Substitutions in a minibinder against a VapC family toxin

The target is a type II toxin-antitoxin system VapC family toxin from Planctomycetota.

Target sequence: MKRSAYLETTIIGYLAMRNSRDVRVAANQLSTREWWDDHRPDFDIFVSQFVLDECDQGDPTAADERRIYLKNIPVLDMNQAVEQLADAISMELQIPPKARIDAFHISMAAVHGVQFLLTWNCKHIANPEHRPRIERACRDRGIEPPLICTPFDMLEI

Starting binder: MTTEERFEEVEARLLAAPPERRALIRAHMEELRREVASKPFRELLDPEGVEAIARRYEGITEAERQLLAEYLVLLMRLAAEARRRARR

Co-folded model of the target and the binder:
């Protein structure tokens, strides 16, 4: 059975992003592209309405390019368990209100039993200081937490 | 392809460039080596925003920027392996 991966918004952003003038951003684009081209076929991949909504923001041309990558990716359903876990995660991590969507990305993956959460959001999602609290919030509710990875991390597996 | 072979590939591409371009790119490579040695991976992997600081690399071509990006990925892979070995 294939492993499963939830693609957080920043993954789609790096796939659709054109010419970066920052070498570090370009390096992350390379890792993302390698995973997408060479390793993505080994995974069942998922997004959520939060990813769709975030990908629709900003420049319309860039949004159109992101939409191409989202085509045919199954969209996970919002439900009460997702909302409750996202609230718990938001409180545990003290995530500011304007970044509350970051907790929903984690909760969507966790509640739906997705094994990997793939993201470049190292401030709130792929943050080692947050990991024990995220895991506790999930397990207190009988939910196995996802393994939160960047594409760089995934290529090391 | 091994990490060492990928470094050799990057070096070969650099050596094909004119001497003044090589000197410029080697200076950037040295800066990247210092950053990887001194910063946690979380900081390196999460540069601020998609509007990231383009001025740092002003005056380099797209091909040169791509070469530096490949070099940085390889540096981080070596550093990650070294950290795993140090924990054993």
């Amino acid at each position: 059975m294939k492993r499963s991966a939830y693609l957080e918004t920043t993954i789609i952003g790096y796939l659709a992003m054109r010419n970066s003038r920052d070498v570090r951003v370009a390096a992350n684009q390379l890792s993302t592209r390698e995973w997408w081209d060479d390793h993505r076929p080994d995974f069942d991949i998922f997004v959520s309405q939060f990813v769709l909504d975030e990908c629709d923001q900003g420049d319309p041309t860039a949004a159109d390019e992101r939409r191409i990558y989202l085509k045919n990716i199954p969209v996970l359903d919002m439900n009460q368990a997702v909302e409750q876990l996202a609230d718990a995660i938001s409180m545990e991590l003290q995530i500011p209100p304007k970044a509350r969507i970051d907790a929903f990305h984690i909760s969507m993956a966790a509640v739906h039993g997705v094994q990997f959460l793939l993201t470049w959001n190292c401030k709130h999602i792929a943050n080692p200081e947050h990991r024990p609290r995220i895991e506790r919030a999930c397990r207190d509710r009988g939910i196995e937490p996802p393994l939160i990875c960047t594409p760089f991390d995934m290529l090391e597996i | 392809m091994t990490t060492e072979e990928r470094f050799e590939e990057v070096e070969a591409r650099l050596l094909a460039a004119p001497p003044e371009r090589r000197a410029l790119i080697r200076a950037h490579m040295e800066e990247l080596r210092r950053e990887v040695a001194s910063k946690p991976f979380r900081e390196l992997l999460d540069p601020e925003g998609v509007e990231a600081i383009a001025r740092r690399y002003e005056g380099i071509t797209e091909a040169e920027r791509q070469l530096l990006a490949e070099y940085l990925v390889l540096l981080m892979r070596l550093a990650a392996e070294a950290r795993r070995r140090a924990r054993r």

Every structure and every change in binding described here comes from calculation, not measurement.

Pro47, in a binder loop, rests against target Arg24. What does Pro47Lys do?

Prediction: It is expected to hurt badly. No reliable binding pose emerges, perhaps because a long, positive side chain is unwelcome beside the arginine. The starting design remains the parent, on which the next step builds.

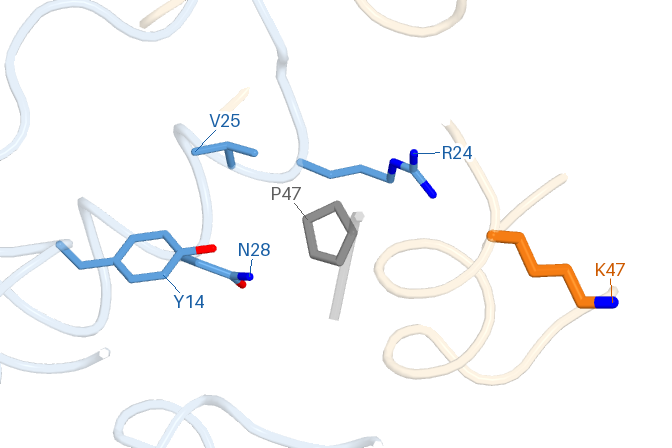
Pro47Lys laid onto the parent's pose, with the old side chain gray, the new one orange, and target Tyr14, Arg24, Val25 and Asn28 blue. In every panel, a dashed line is a polar contact in that particular model; only those that persist from model to model count as bonds in the text.

Tyr57, in the binder's fourth helix, packs against target Val23. Can Tyr57Ile do the same job?

Prediction: The calculation disfavors it, and the complex cannot be placed with confidence. Isoleucine is hydrophobic but shorter, and may not cover the valine as the ring does. Tyrosine stays.

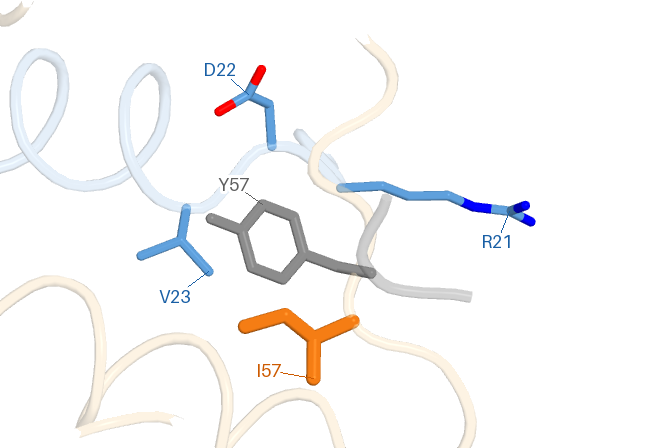
Tyr57Ile near target Arg21, Asp22 and Val23.

In the same helix, Ile53 only grazes target Asp22. What follows from Ile53Tyr?

Prediction: This substitution is predicted to improve binding. The tyrosine packs against target Arg24 and hydrogen-bonds to it, while binder Arg65 gains contact with target Ser20 and eases its like-charge approach to Arg21. A ring with a polar tip probably suits arginine, which offers both a flat surface and hydrogen-bond donors. This variant becomes the parent.

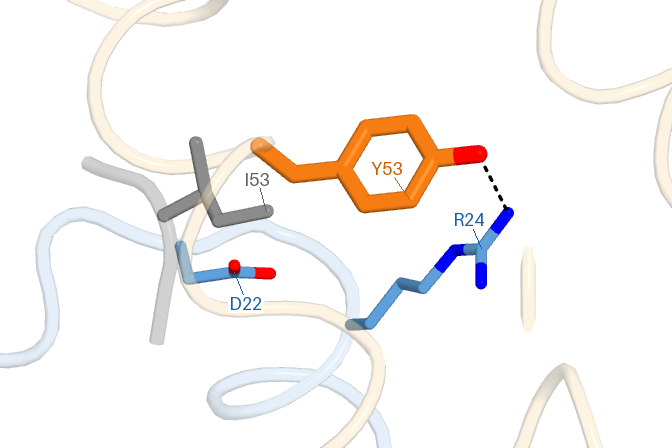
Ile53Tyr with target Asp22 and Arg24, the old binder laid onto the new pose.

Arg42, in the binder's third helix, lies against target Pro128. How does Arg42Thr fare?

Prediction: Little change is expected. Threonine still touches Pro128, so that contact seems to need neither length nor charge. The parent is kept.

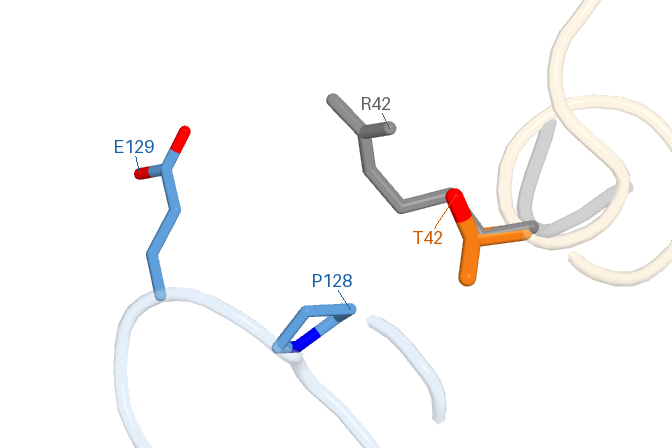
Arg42Thr beside target Pro128 and Glu129.

The binder's loop residue Lys39 sits near target Arg24, another positive charge. Does Lys39Arg make a difference?

Prediction: The calculation is indifferent. New backbone hydrogen bonds link binder Arg42 to target Cys122 and binder Ala54 to target Asp22, but the like charges remain neighbors. Lysine stays.

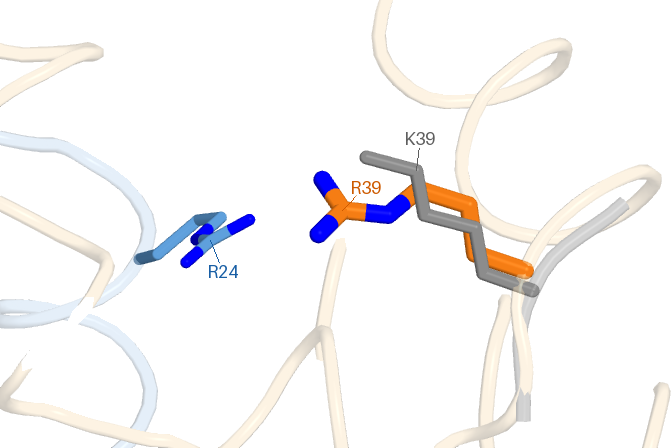
Lys39Arg near target Arg24.

In the current parent, binder Pro47 leans on target Tyr14. What about Pro47Ala?

Prediction: Binding is predicted to stay about level. Alanine hardly reaches Tyr14, and binder Glu62 gains a hydrogen bond to target Asn19. The proline ring thus looks dispensable, which suggests that lysine's trouble was its length or charge. The substitution is not adopted.

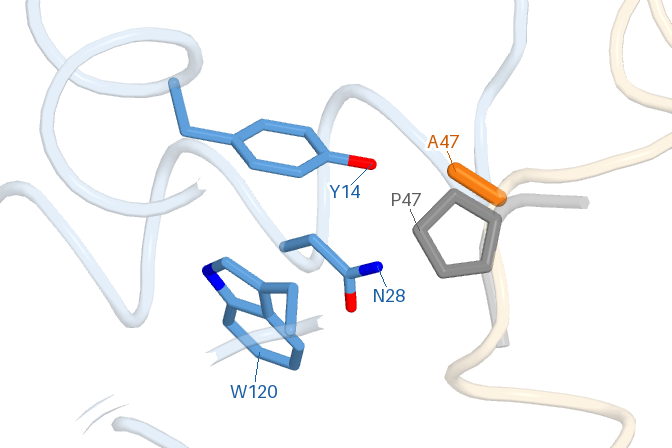
Pro47Ala with target Tyr14, Asn28 and Trp120.

Val73, in the binder's fifth helix, meets target Ala27. What happens with Val73Pro?

Prediction: It is strongly disfavored by the calculation. The binder adopts a different pose, with the proline against target Val23 and Ala26. Proline lacks the backbone NH that a helix needs, and may disturb a close fit here. Valine stays.

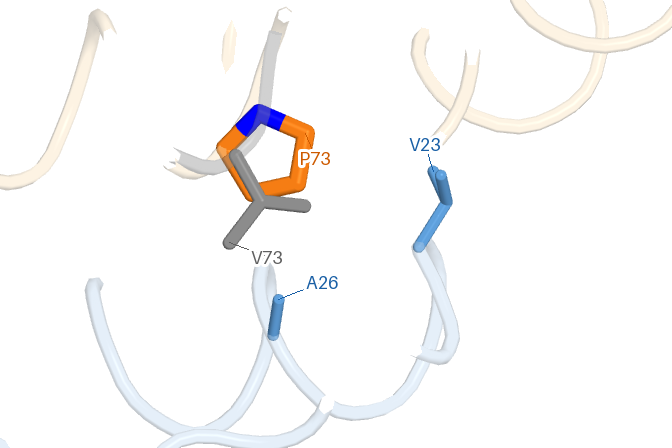
Val73Pro with target Val23 and Ala26, the old binder laid onto the new pose.

Its binder neighbor Leu72 packs against target Arg24 and Ala27. How is Leu72Trp received?

Prediction: This one is expected to hurt. Tryptophan keeps both partners, and binder Glu62 gains a hydrogen bond to target Asn19, but binder Asp46 and Arg65 lose their packing on target Cys122 and Ser20, respectively. The bulky ring may nudge the surfaces apart. Leucine is retained.

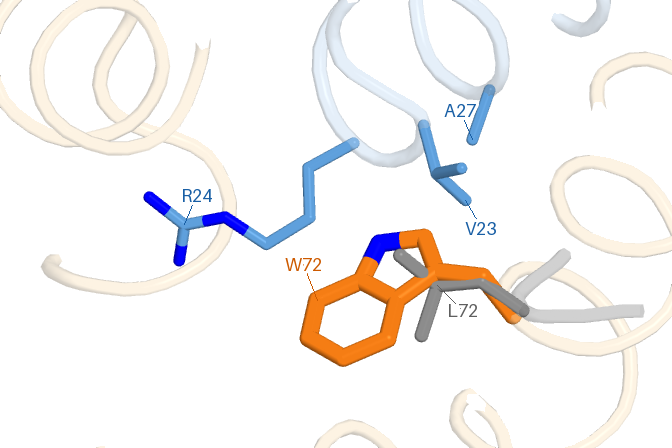
Leu72Trp with target Val23, Arg24 and Ala27.

Asp46, in a binder loop, touches target Cys122. What comes of reversing its charge with Asp46Lys?

Prediction: No clear gain or loss is expected. The pose changes, however, and the lysine lies against target Phe152, so this says little about whether the original site accepts a positive charge. The parent stands.

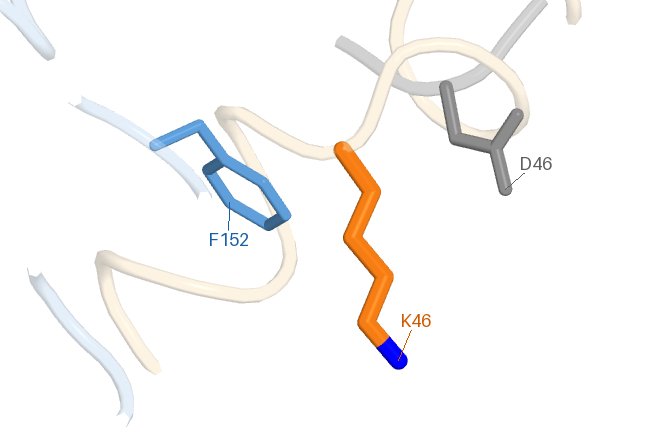
Asp46Lys with target Phe152, the old binder laid onto the new pose.

Binder Val73 still faces target Ala27. What does Val73Leu do there?

Prediction: It is predicted to impair binding severely, and no trustworthy pose is found. Leucine is comfortable in helices, so helix disruption cannot readily explain both substitutions here. More likely the position demands something close to valine's size and shape, and valine stays.

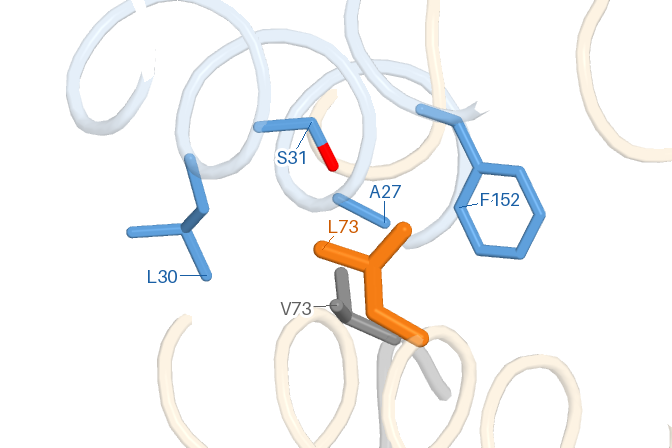
Val73Leu laid onto the parent's pose, with target Ala27, Leu30, Ser31 and Phe152.

Val50, in the binder's fourth helix, contacts target Asp22 and Arg24. What is the effect of Val50Thr?

Prediction: The calculation strongly favors it. Threonine keeps only the Asp22 contact, but binder Asp46 now hydrogen-bonds to the backbone of target Cys122 and Lys123, and binder Pro47 settles on target Arg24. Binder Arg42 leaves target Pro128, and binder Arg65 leaves target Ser20. A hydroxyl in place of a methyl may suit these charged surroundings and let the nearby loop seat better, though no hydrogen bond from threonine to the target appears. This is the new parent.

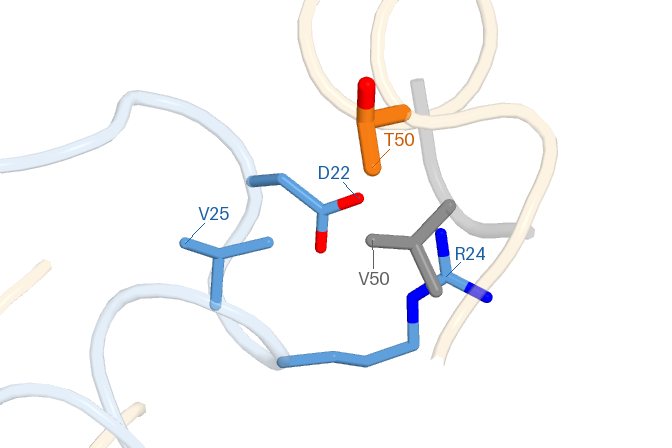
Val50Thr with target Asp22, Arg24 and Val25, the old binder laid onto the new pose.

Leu74, in the binder's fifth helix, has no consistent contact with the target. Does Leu74Gly matter?

Prediction: It is expected to be roughly neutral. Glycine makes no steady contact either. Binder Arg6 gains a salt bridge to target Glu34 and binder Ala54 touches target Asp22, while binder Arg65 loses its hydrogen bond to the backbone of target Arg21. The side chain at 74 apparently contributes little to the interface. The parent is unchanged.

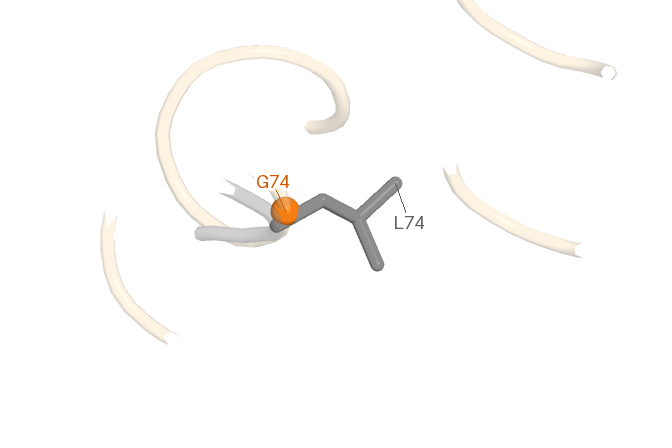
Leu74Gly, with no target residue close enough to draw.

Glu62, in the same binder helix, packs against target Asn19 and hydrogen-bonds to it. Where does Glu62Lys lead?

Prediction: Binding is predicted to be impaired. Lysine only brushes Asn19. Binder Tyr57 gains contact with target Asp22, but the loop hydrogen bonds vanish, from binder Asp46 to target Cys122 and Lys123 and from binder Glu48's backbone to target Arg24. Lysine cannot accept a hydrogen bond as glutamate does, which may start the loosening. Glutamate stays.

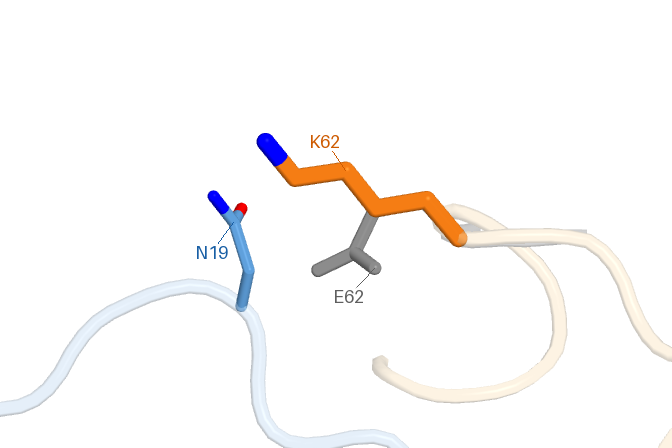
Glu62Lys beside target Asn19.

Binder Arg65 lies along target Arg21 and hydrogen-bonds to its backbone. How does Arg65Tyr compare?

Prediction: It is expected to hurt greatly. Tyrosine keeps both interactions and adds packing on target Val23, yet the same loop hydrogen bonds from binder Asp46 and Glu48 disappear. The local contacts do not explain so large a drop; possibly the rigid ring shifts how the binder sits. Arginine stays.

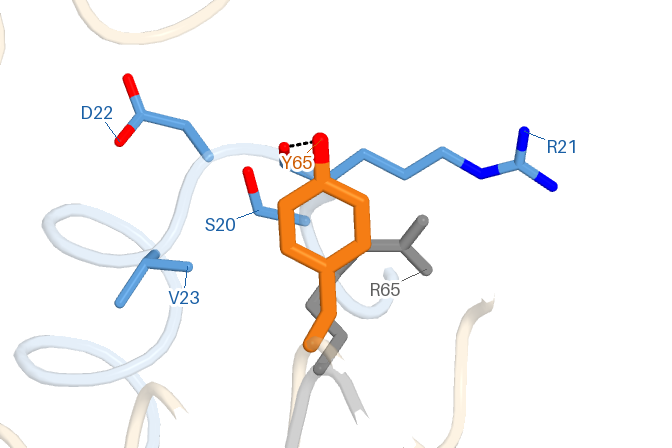
Arg65Tyr with target Ser20, Arg21, Asp22 and Val23.

Phe41, in the binder's third helix, packs against target Phe152. What does Phe41Leu bring?

Prediction: It is disfavored by the calculation. Leucine makes no steady target contact, and although binder Arg42 returns to target Pro128, those loop hydrogen bonds are lost again. The aromatic ring probably supplies the reach needed to hold this edge in place. Phenylalanine stays.

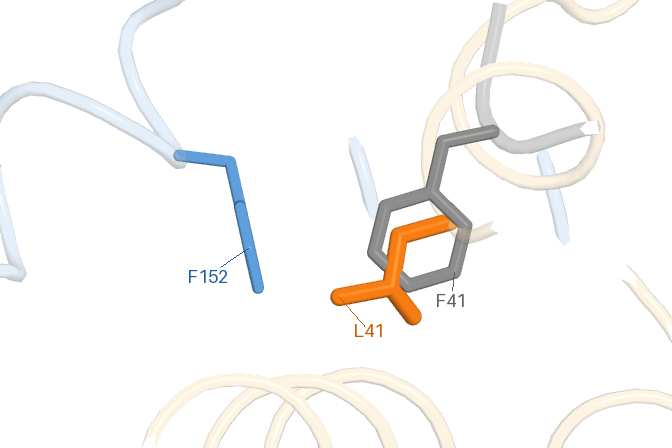
Phe41Leu beside target Phe152.

The best design overall is Val50Thr/Ile53Tyr. It is predicted to bind far better than the start, with a confidently modelled interface.

Final binder: MTTEERFEEVEARLLAAPPERRALIRAHMEELRREVASKPFRELLDPEGTEAYARRYEGITEAERQLLAEYLVLLMRLAAEARRRARR

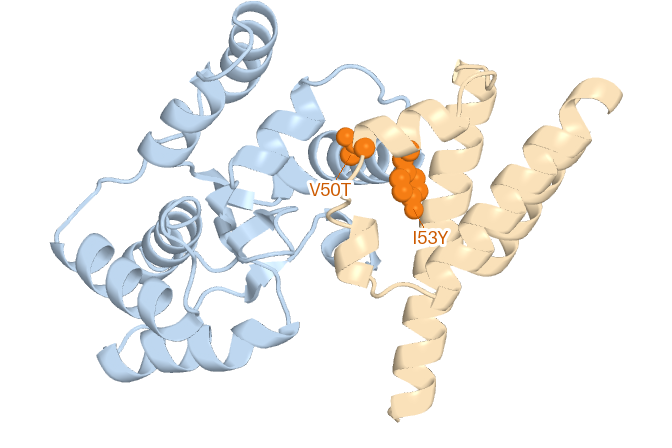
The final complex, with the target pale blue, the binder pale orange and the side chains that differ from the start as orange spheres.

What, then, does this target want from a binder? Around its charged Asp22 and Arg24, the predictions favor uncharged side chains with some polarity: a small threonine at binder position 50 and a tyrosine at 53. Over target Val23 and Ala27 they favor closely fitted packing, from the binder's aromatic Tyr57, medium-sized Leu72 and compact Val73. Target Phe152 is best met by a ring at binder position 41, and target Asn19 and Arg21 by the binder's hydrogen-bonding Glu62 and flexible Arg65. In the final model, binder Met76 and Arg77 also pack on target Phe152, and binder Arg84 pairs with target Glu156, though these positions are untested.

The predictions argue against lysine at binder positions 47 and 62, tryptophan at 72, tyrosine at 65, proline or leucine at 73, and trading the rings at 41 and 57 for aliphatic side chains. Positions 39, 42 and 74 tolerate the substitutions tried. The loop hydrogen bonds of binder Asp46 and Glu48 are worth watching, since their loss accompanies each predicted setback from the final design, even when the substitution itself keeps its contacts.